A nanobody against a Pseudomonas Ig-like domain

The binder covers a patch of beta strands and neighboring loops on an Ig-like domain-containing protein from Pseudomonas. The surface mixes aromatic side chains with small alanines and threonines.

Target sequence: MTAQVKALAAPELKEAEHGVLHVGKLEGPATGLVHTYPNQAERDVVTLSVKTSTGNSFEADTVVTAAGVGKPVTFAIPKDVFEKKLVPGASVKLYCTVTDDAGNSSASPSLTVQLKL

Starting nanobody: QVQLVESGGGSVQAGGSLRLSCAASGQLSNFGNVGWFRQAPGKEREGVAALNVIDGKTYYADSVKGRFTVSLDNAKNTVYLQMNSLKPEDTALYYCAAGHAIPPYVDWSEGYGYWGQGTQVTVSA

A model of the two together, with the target as the first chain:
């Protein structure tokens, strides 16, 4: 058994355009996408972390299944994570971590997105 | 802290129908998936039906296809499981579940972090 380094890209926030999420235009949850990554394996635990500059947070995880190897992992992020305490100049950071079944963890860079009404 | 509460369970003779309901304390539209699971005595819990909240696609275990229908009523914030042509092997404790992850199609029964306490369905011969 060989531990493998997981080189993770920053997650994508699908509804953002040009680094901006227009929160008032969301009709439901936003979509956080964790891209496939080198050496993705069954039983990896993928966690998406979301934190706003105004103190809101959201975290969710899931396990990569055998059929999920080589595919991105998608999370629904509730709209009110962005909407609560929204002020001019607010932003959100998203990053993901992967923990393999041996307990080794890797973290992605953060994506920063500006929040507007 | 979303709470899920199932209702609609009961006893019915084979060939009958039941409709299960699942009410939530939070908006079901905030999740990626909602679904129904069941566990018969001495067996592992298995996925029965699921609905992807984002695109509306539905998924079913082979054992229930054509007989069960899952649906989501956003106005009532309730997910339903319509069960028709019930068989004794459908006897189980039925759970409502929800999750934020949306796993690949073949793994539609994964990614659920919130669970109800269950409602009993008993189908007599």
């Amino acid at each position: 058994m060989t531990a493998q380094v997981k080189a993770l890209a920053a997650p994508e926030l699908k509804e953002a355009e040009h680094g901006v999420l227009h929160v008032g235009k969301l009709e439901g949850p936003a979509t956080g996408l964790v891209h496939t990554y080198p050496n993705q394996a069954e039983r990896d635990v993928v966690t998406l972390s979301v934190k706003t500059s105004t103190g809101n947070s959201f975290e969710a995880d899931t396990v990569v299944t055998a059929a999920g190897v080589g595919k991105p992992v998608t999370f629904a992020i509730p709209k009110d994570v962005f909407e609560k305490k929204l002020v001019p100049g607010a932003s959100v950071k998203l990053y993901c971590t992967v923990t393999d079944d041996a307990g080794n963890s890797s973290a992605s860079p953060s994506l920063t997105v500006q929040l507007k009404l | 802290q979303v709470q899920l509460v199932e209702s609609g369970g009961g006893s019915v003779q084979a060939g009958g129908s039941l409709r299960l309901s699942c009410a939530a304390s939070g908006q079901l539209s905030n999740f990626g998936n909602v679904g129904w699971f069941r566990q018969a005595p001495g067996k592992e819990r298995e996925g029965v039906a699921a609905l992807n909240v984002i695109d509306g696609k539905t998924y079913y275990a082979d054992s229930v296809k054509g007989r069960f229908t899952v649906s989501l009523d956003n106005a009532k914030n309730t997910v339903y499981l319509q069960m028709n042509s019930l068989k004794p092997e459908d006897t189980a404790l039925y759970y409502c579940a929800a999750g934020h992850a949306i796993p690949p199609y073949v793994d539609w029964s994964e990614g659920y972090g919130y669970w109800g306490q269950g409602t009993q369905v008993t189908v007599s011969a």

Numbering runs sequentially along each chain, without an antibody scheme. All structures and effects here are predicted by a model, and real binding may differ.

The starting interface is mostly CDR3. Binder H100 lies against target F58 and A60, A101 against T62 and F75, and P104 against K71, while D107 and E110 meet T65. Binder H100 and I102 make backbone hydrogen bonds to target A76 and T74, respectively, and N30 in CDR1 rests on target P78. Each round mutates the binder and compares it with the parent, the best design so far.

Round 1. With I102D, the predicted hold on the target loosens sharply. The isoleucine packs against target T74 alongside its backbone bond, whereas the aspartate variant has no reliable pose. Losing that greasy contact and placing a charge against the strand are the likely costs. The parent stays.

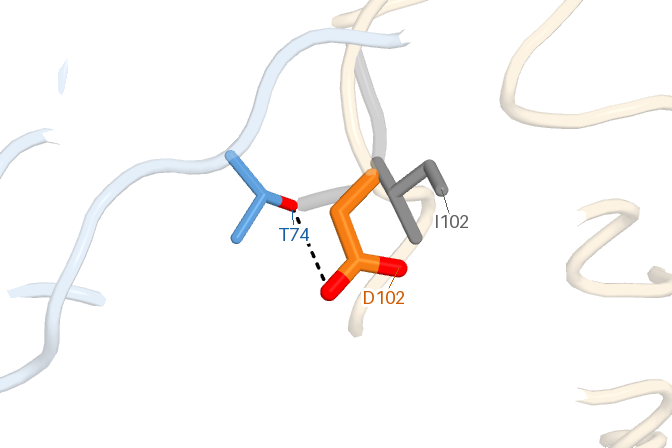
I102D beside target T74, with the old side chain gray, the new one orange and target residues blue. Each close-up shows one of several predicted models, with close polar atoms joined by dashes; the text goes by what most predictions agree on, which may be fewer bonds.

Round 2. The complex with the N30A/H100N variant is predicted to bind far less tightly than the parent. The model cannot place it with confidence. Alanine offers less to target P78, and asparagine lacks the ring that covers F58 and A60, so either could be responsible. Both are dropped.

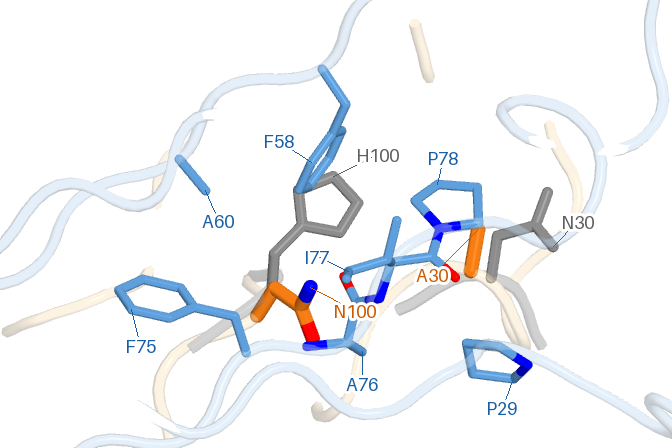
N30A/H100N laid onto the parent's pose, near target F58, A60 and P78.

Round 3. For the H100Y/W108P variant, the modelled interface binds better. Tyrosine keeps histidine's contacts and also reaches target P78, plausibly because its larger ring spans more of this nonpolar patch. Neither residue at 108 touches the target consistently, and binder D107 loses its hydrogen bond to T65. Tyrosine is the visible explanation, though it is not tested alone. Both mutations carry forward.

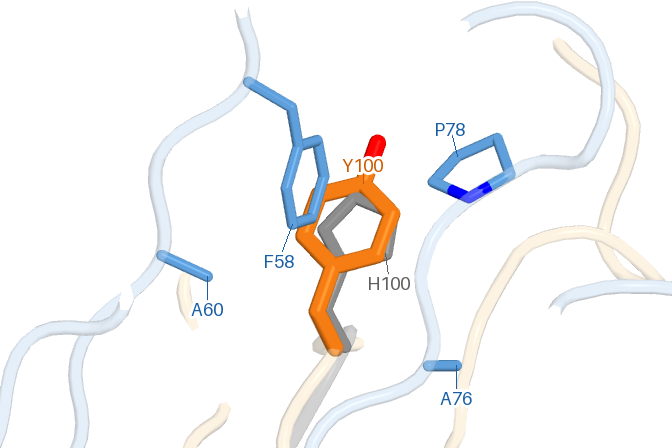
H100Y with target F58, A60, A76 and P78.

Round 4. The P104D/D107N/S109A form is expected to grip the target more tightly. Binder P104 has by now no stable contact, and its replacement forms a salt bridge with target K71. Position 107 shifts from grazing T65 to grazing T62, and 109 stays uninvolved. Binder Y105 gains a hydrogen bond to T65, and both it and P108 pack there, while E110 leaves T65 and I102 loses its backbone bond. Charge pairing and loop rearrangement may both contribute. This becomes the parent.

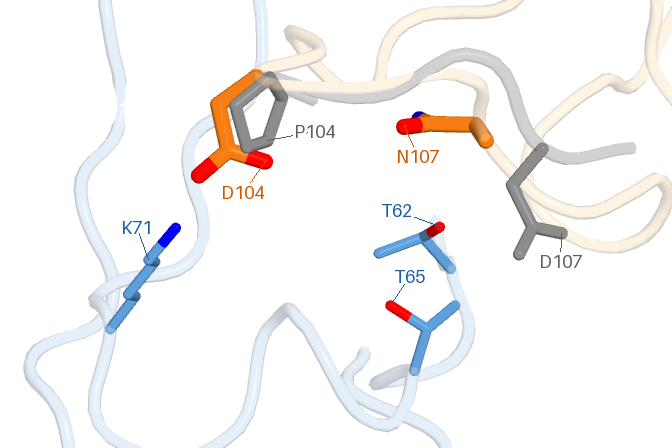
P104D and D107N with target T62, T65 and K71.

Round 5. With P103L/G111S, the computed hold tightens. Position 103 makes no lasting contact either way. Glycine 111 brushes target D61 and T62, serine brushes T62, V63 and T65, and binder I54 stops packing on target P29. Such light contacts do not explain the gain. Both mutations are kept.

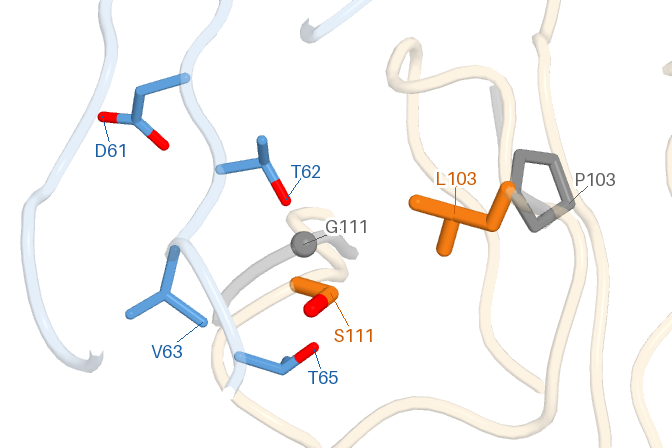
P103L/G111S with target D61, T62, V63 and T65.

Round 6. The N30D/Y100K/S111D complex is predicted to bind much less tightly than the parent. No dependable pose emerges. All three mutations put charges against largely uncharged surface, around target P78, F58 and V63, where shedding water would probably be costly. None is retained.

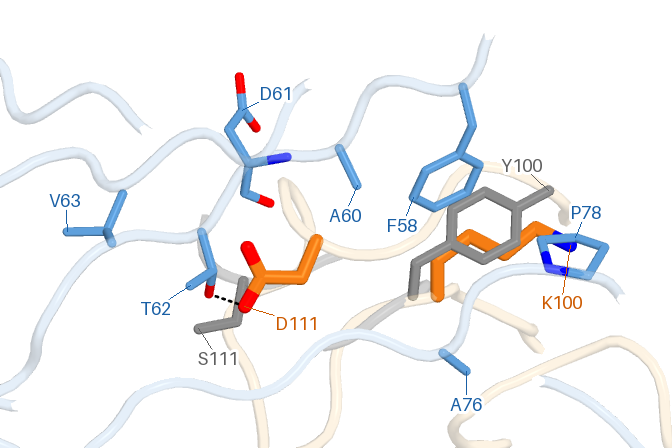
Y100K and S111D with target F58, A60, T62, V63 and P78.

Round 7. For I54L/I102P, the modelled interface binds far worse. Its placement is uncertain. In the parent, I54 in CDR2 only skims target P29 and A76, whereas I102 packs on T74, F75 and A76 and again has its backbone bond to T74. Proline lacks a backbone NH and restricts the chain, making it the likelier culprit. The parent stands.

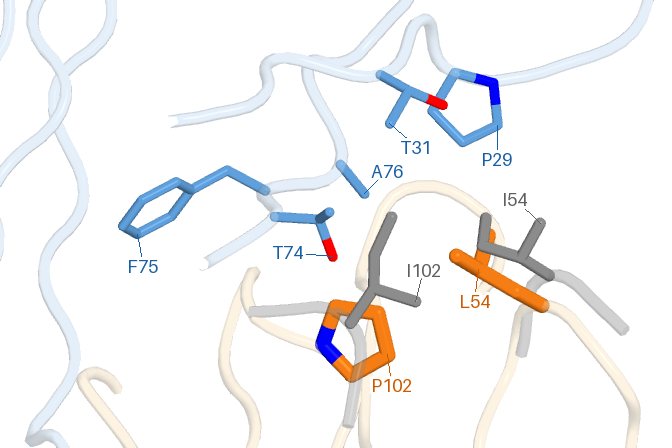
I54L/I102P with target P29, T74, F75 and A76.

Round 8. The A101S form is predicted to grip much less tightly. Alanine touches target T62 and F75, but serine keeps only T62, and binder Y105 slips off target A67. A methyl group apparently suits the spot beside the phenyl ring far better than a hydroxyl does. Alanine stays.

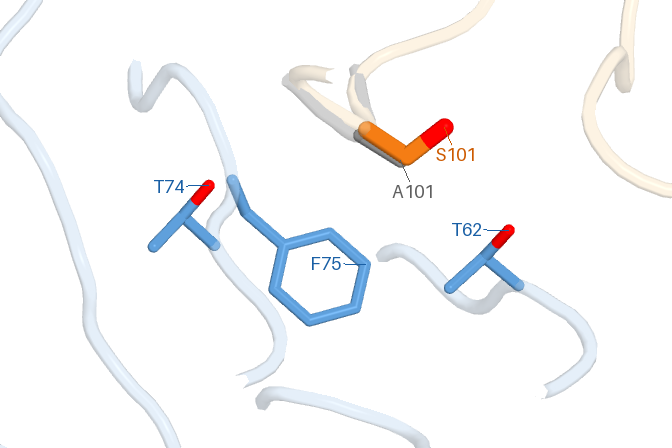
A101S with target T62, T74 and F75.

Round 9. With Y100I/Y105L, the expected hold loosens greatly. The model finds no convincing arrangement. Aliphatic side chains replace both the ring on target F58, A60 and P78 and the ring on T65 and A67, so this round cannot say which matters. Neither mutation is kept.

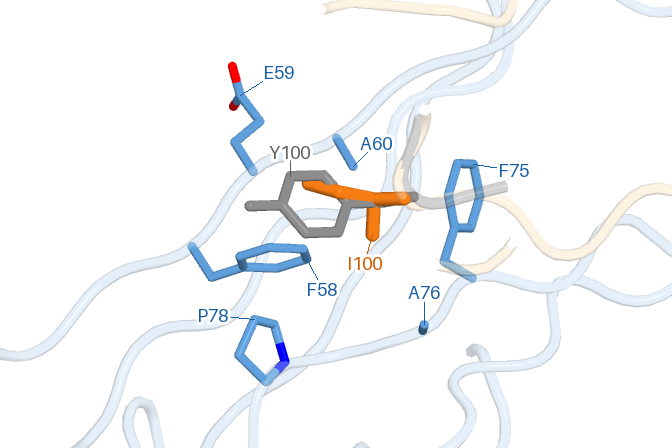
Y100I laid onto the parent's pose, near target F58, A60 and P78.

Round 10. The Y100L/S111H complex is computed to bind far less tightly than the parent. It too lacks a trustworthy pose. Leucine cannot offer tyrosine's flat face to target F58 and P78, and histidine may crowd the strand at T62 and V63. Both are discarded.

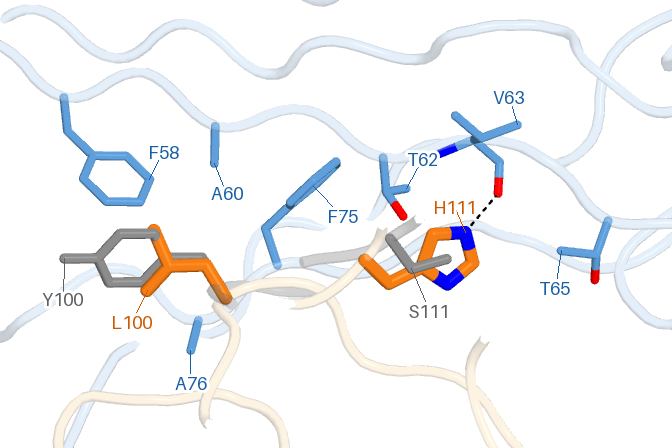
Y100L/S111H with target F58, A60, T62 and V63.

Round 11. For Y100I/I102Q, the predicted interface binds much worse. The binder cannot be placed reliably. The ring at 100 is gone, and a polar amide replaces the hydrocarbon lying on target T74, F75 and A76. Either loss could suffice, and the parent remains.

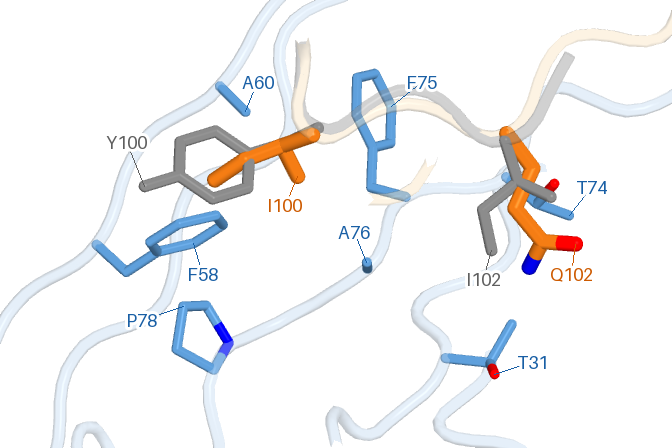
Y100I/I102Q laid onto the parent's pose, near target F58, T74, F75 and A76.

Round 12. The S111I form is expected to grip far less tightly. Isoleucine makes the same faint contacts as serine with target T62, V63 and T65, and binder I54 even regains P29. The contacts do not account for the drop, though a bulky branched residue may strain the loop. Serine stays.

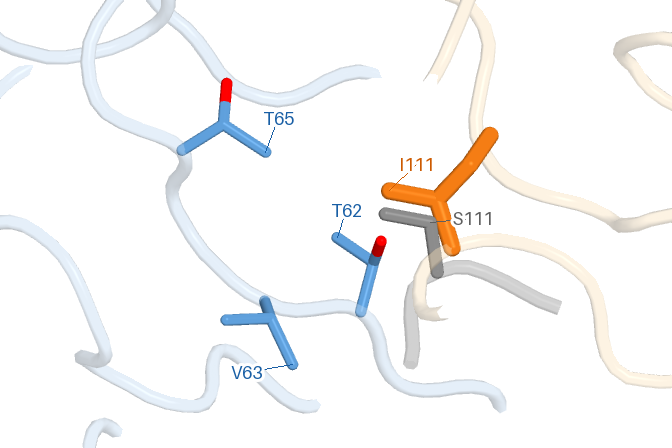
S111I with target T62, V63 and T65.

Round 13. With I54Y/I102T, the modelled hold loosens markedly. Tyrosine loses the light touch of I54 on target P29 and A76. Threonine keeps the backbone bond to T74 and adds another hydrogen bond there, but gives up the packing on T74, F75 and A76. Binder D104 regains its salt bridge to K71, which has lapsed in the parent. Polar gains seem unable to replace nonpolar packing, although I54Y may share the blame. The pair is dropped.

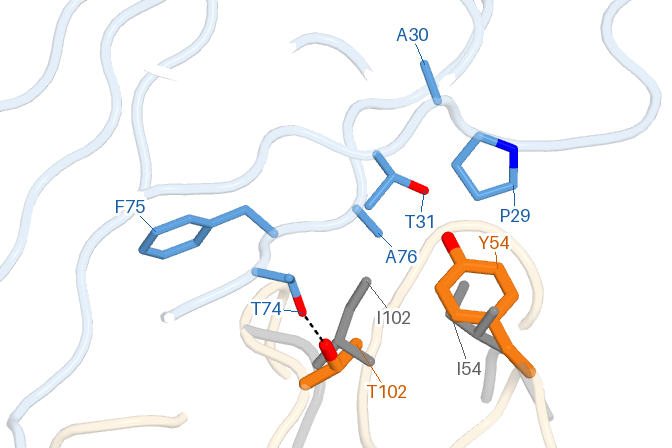
I54Y/I102T with target P29, T74, F75 and A76.

Round 14. The Y105G complex is predicted to bind more tightly than the parent. Tyrosine rests on target T65 and A67, while glycine makes no consistent contact. The contacts offer no reason for the gain, but glycine may let CDR3 turn more comfortably. The ring is evidently dispensable, which points toward Y100I in round 9. Y105G carries forward.

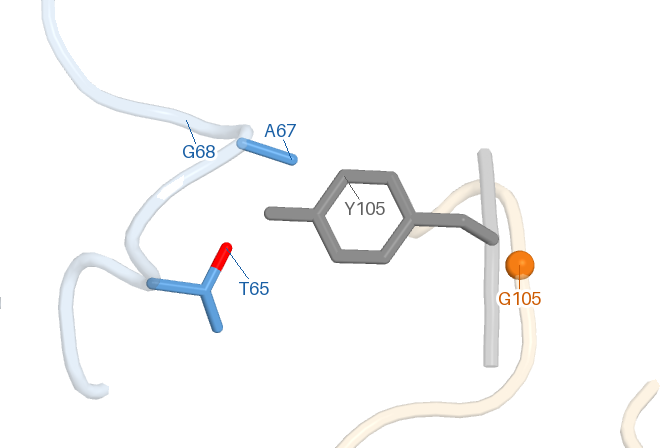
Y105G with target T65, A67 and G68.

Round 15. For E110M, the computed interface binds about the same. Glutamate and methionine both lie against target V63, suggesting that the side chain's carbon stem matters more than its charge. The parent keeps E110.

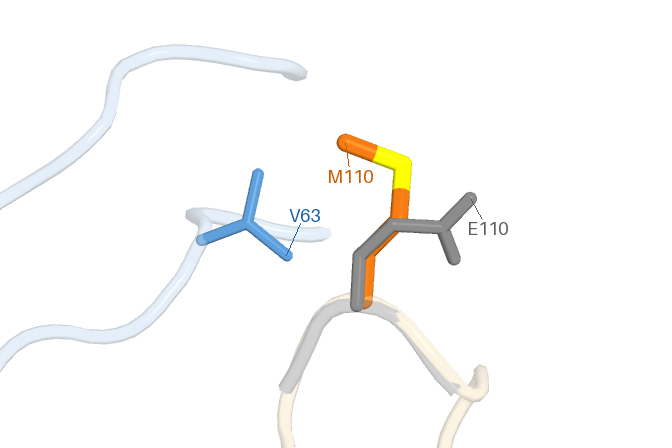
E110M beside target V63.

Round 16. The S29F/P108T form is predicted to grip less tightly. At binder position 29, phenylalanine only grazes target P29, as serine does. Threonine loses the packing of P108 on target T65, and perhaps its stiffening of the loop, making it the more probable cause. Neither is adopted.

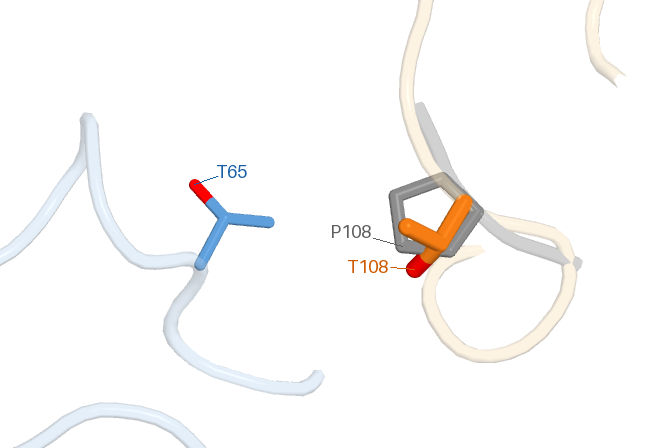
P108T beside target T65.

Round 17. With N30P/Y100M, the expected hold loosens severely. No credible pose is found. Both original residues touch target P78. Proline may distort CDR1, and flexible methionine may cover F58 and A60 less well than a ring. The parent is unchanged.

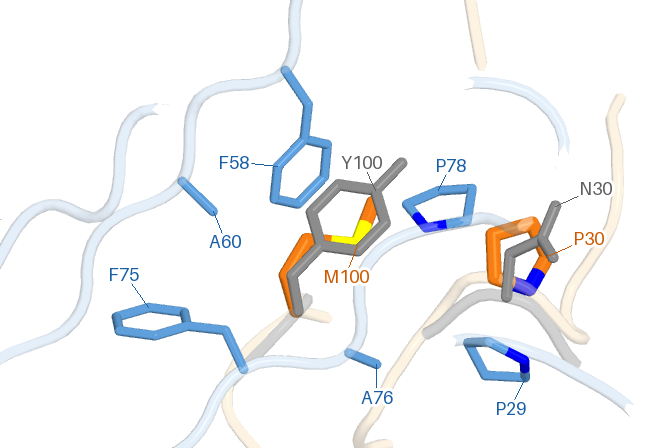
N30P/Y100M with target F58, A60 and P78.

The best design is the round 14 variant, carrying H100Y/P103L/P104D/Y105G/D107N/W108P/S109A/G111S. It is predicted to bind far better than the start, with a confidently modelled interface.

Final sequence: QVQLVESGGGSVQAGGSLRLSCAASGQLSNFGNVGWFRQAPGKEREGVAALNVIDGKTYYADSVKGRFTVSLDNAKNTVYLQMNSLKPEDTALYYCAAGYAILDGVNPAESYGYWGQGTQVTVSA

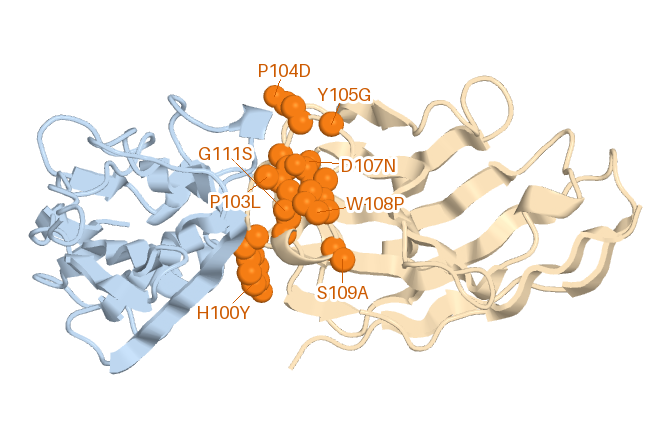
The final complex, with the target pale blue, the binder pale orange and side chains that differ from the start as orange spheres.

The predictions favor a binder whose positions 100 to 102 lie along the target strand, with backbone bonds to A76 and T74. Position 100 appears to want an aromatic ring, preferably tyrosine, over target F58, A60 and P78, though every replacement comes with other mutations. Position 101 favors alanine against T62 and F75, and 102 favors nonpolar isoleucine across T74 to A76.

Around that core, the favored binder has N30 on target P78, P108 on T65, a long side chain at 110 on V63, and a small serine at 111, whose backbone bonds to T62. Glycine is preferred to tyrosine at 105, and the salt bridge to target K71 is not a steady feature of the final interface. The predictions argue against polar or charged replacements at 101 and 102, proline at 102, loss of the ring at 100, and bulk at 111.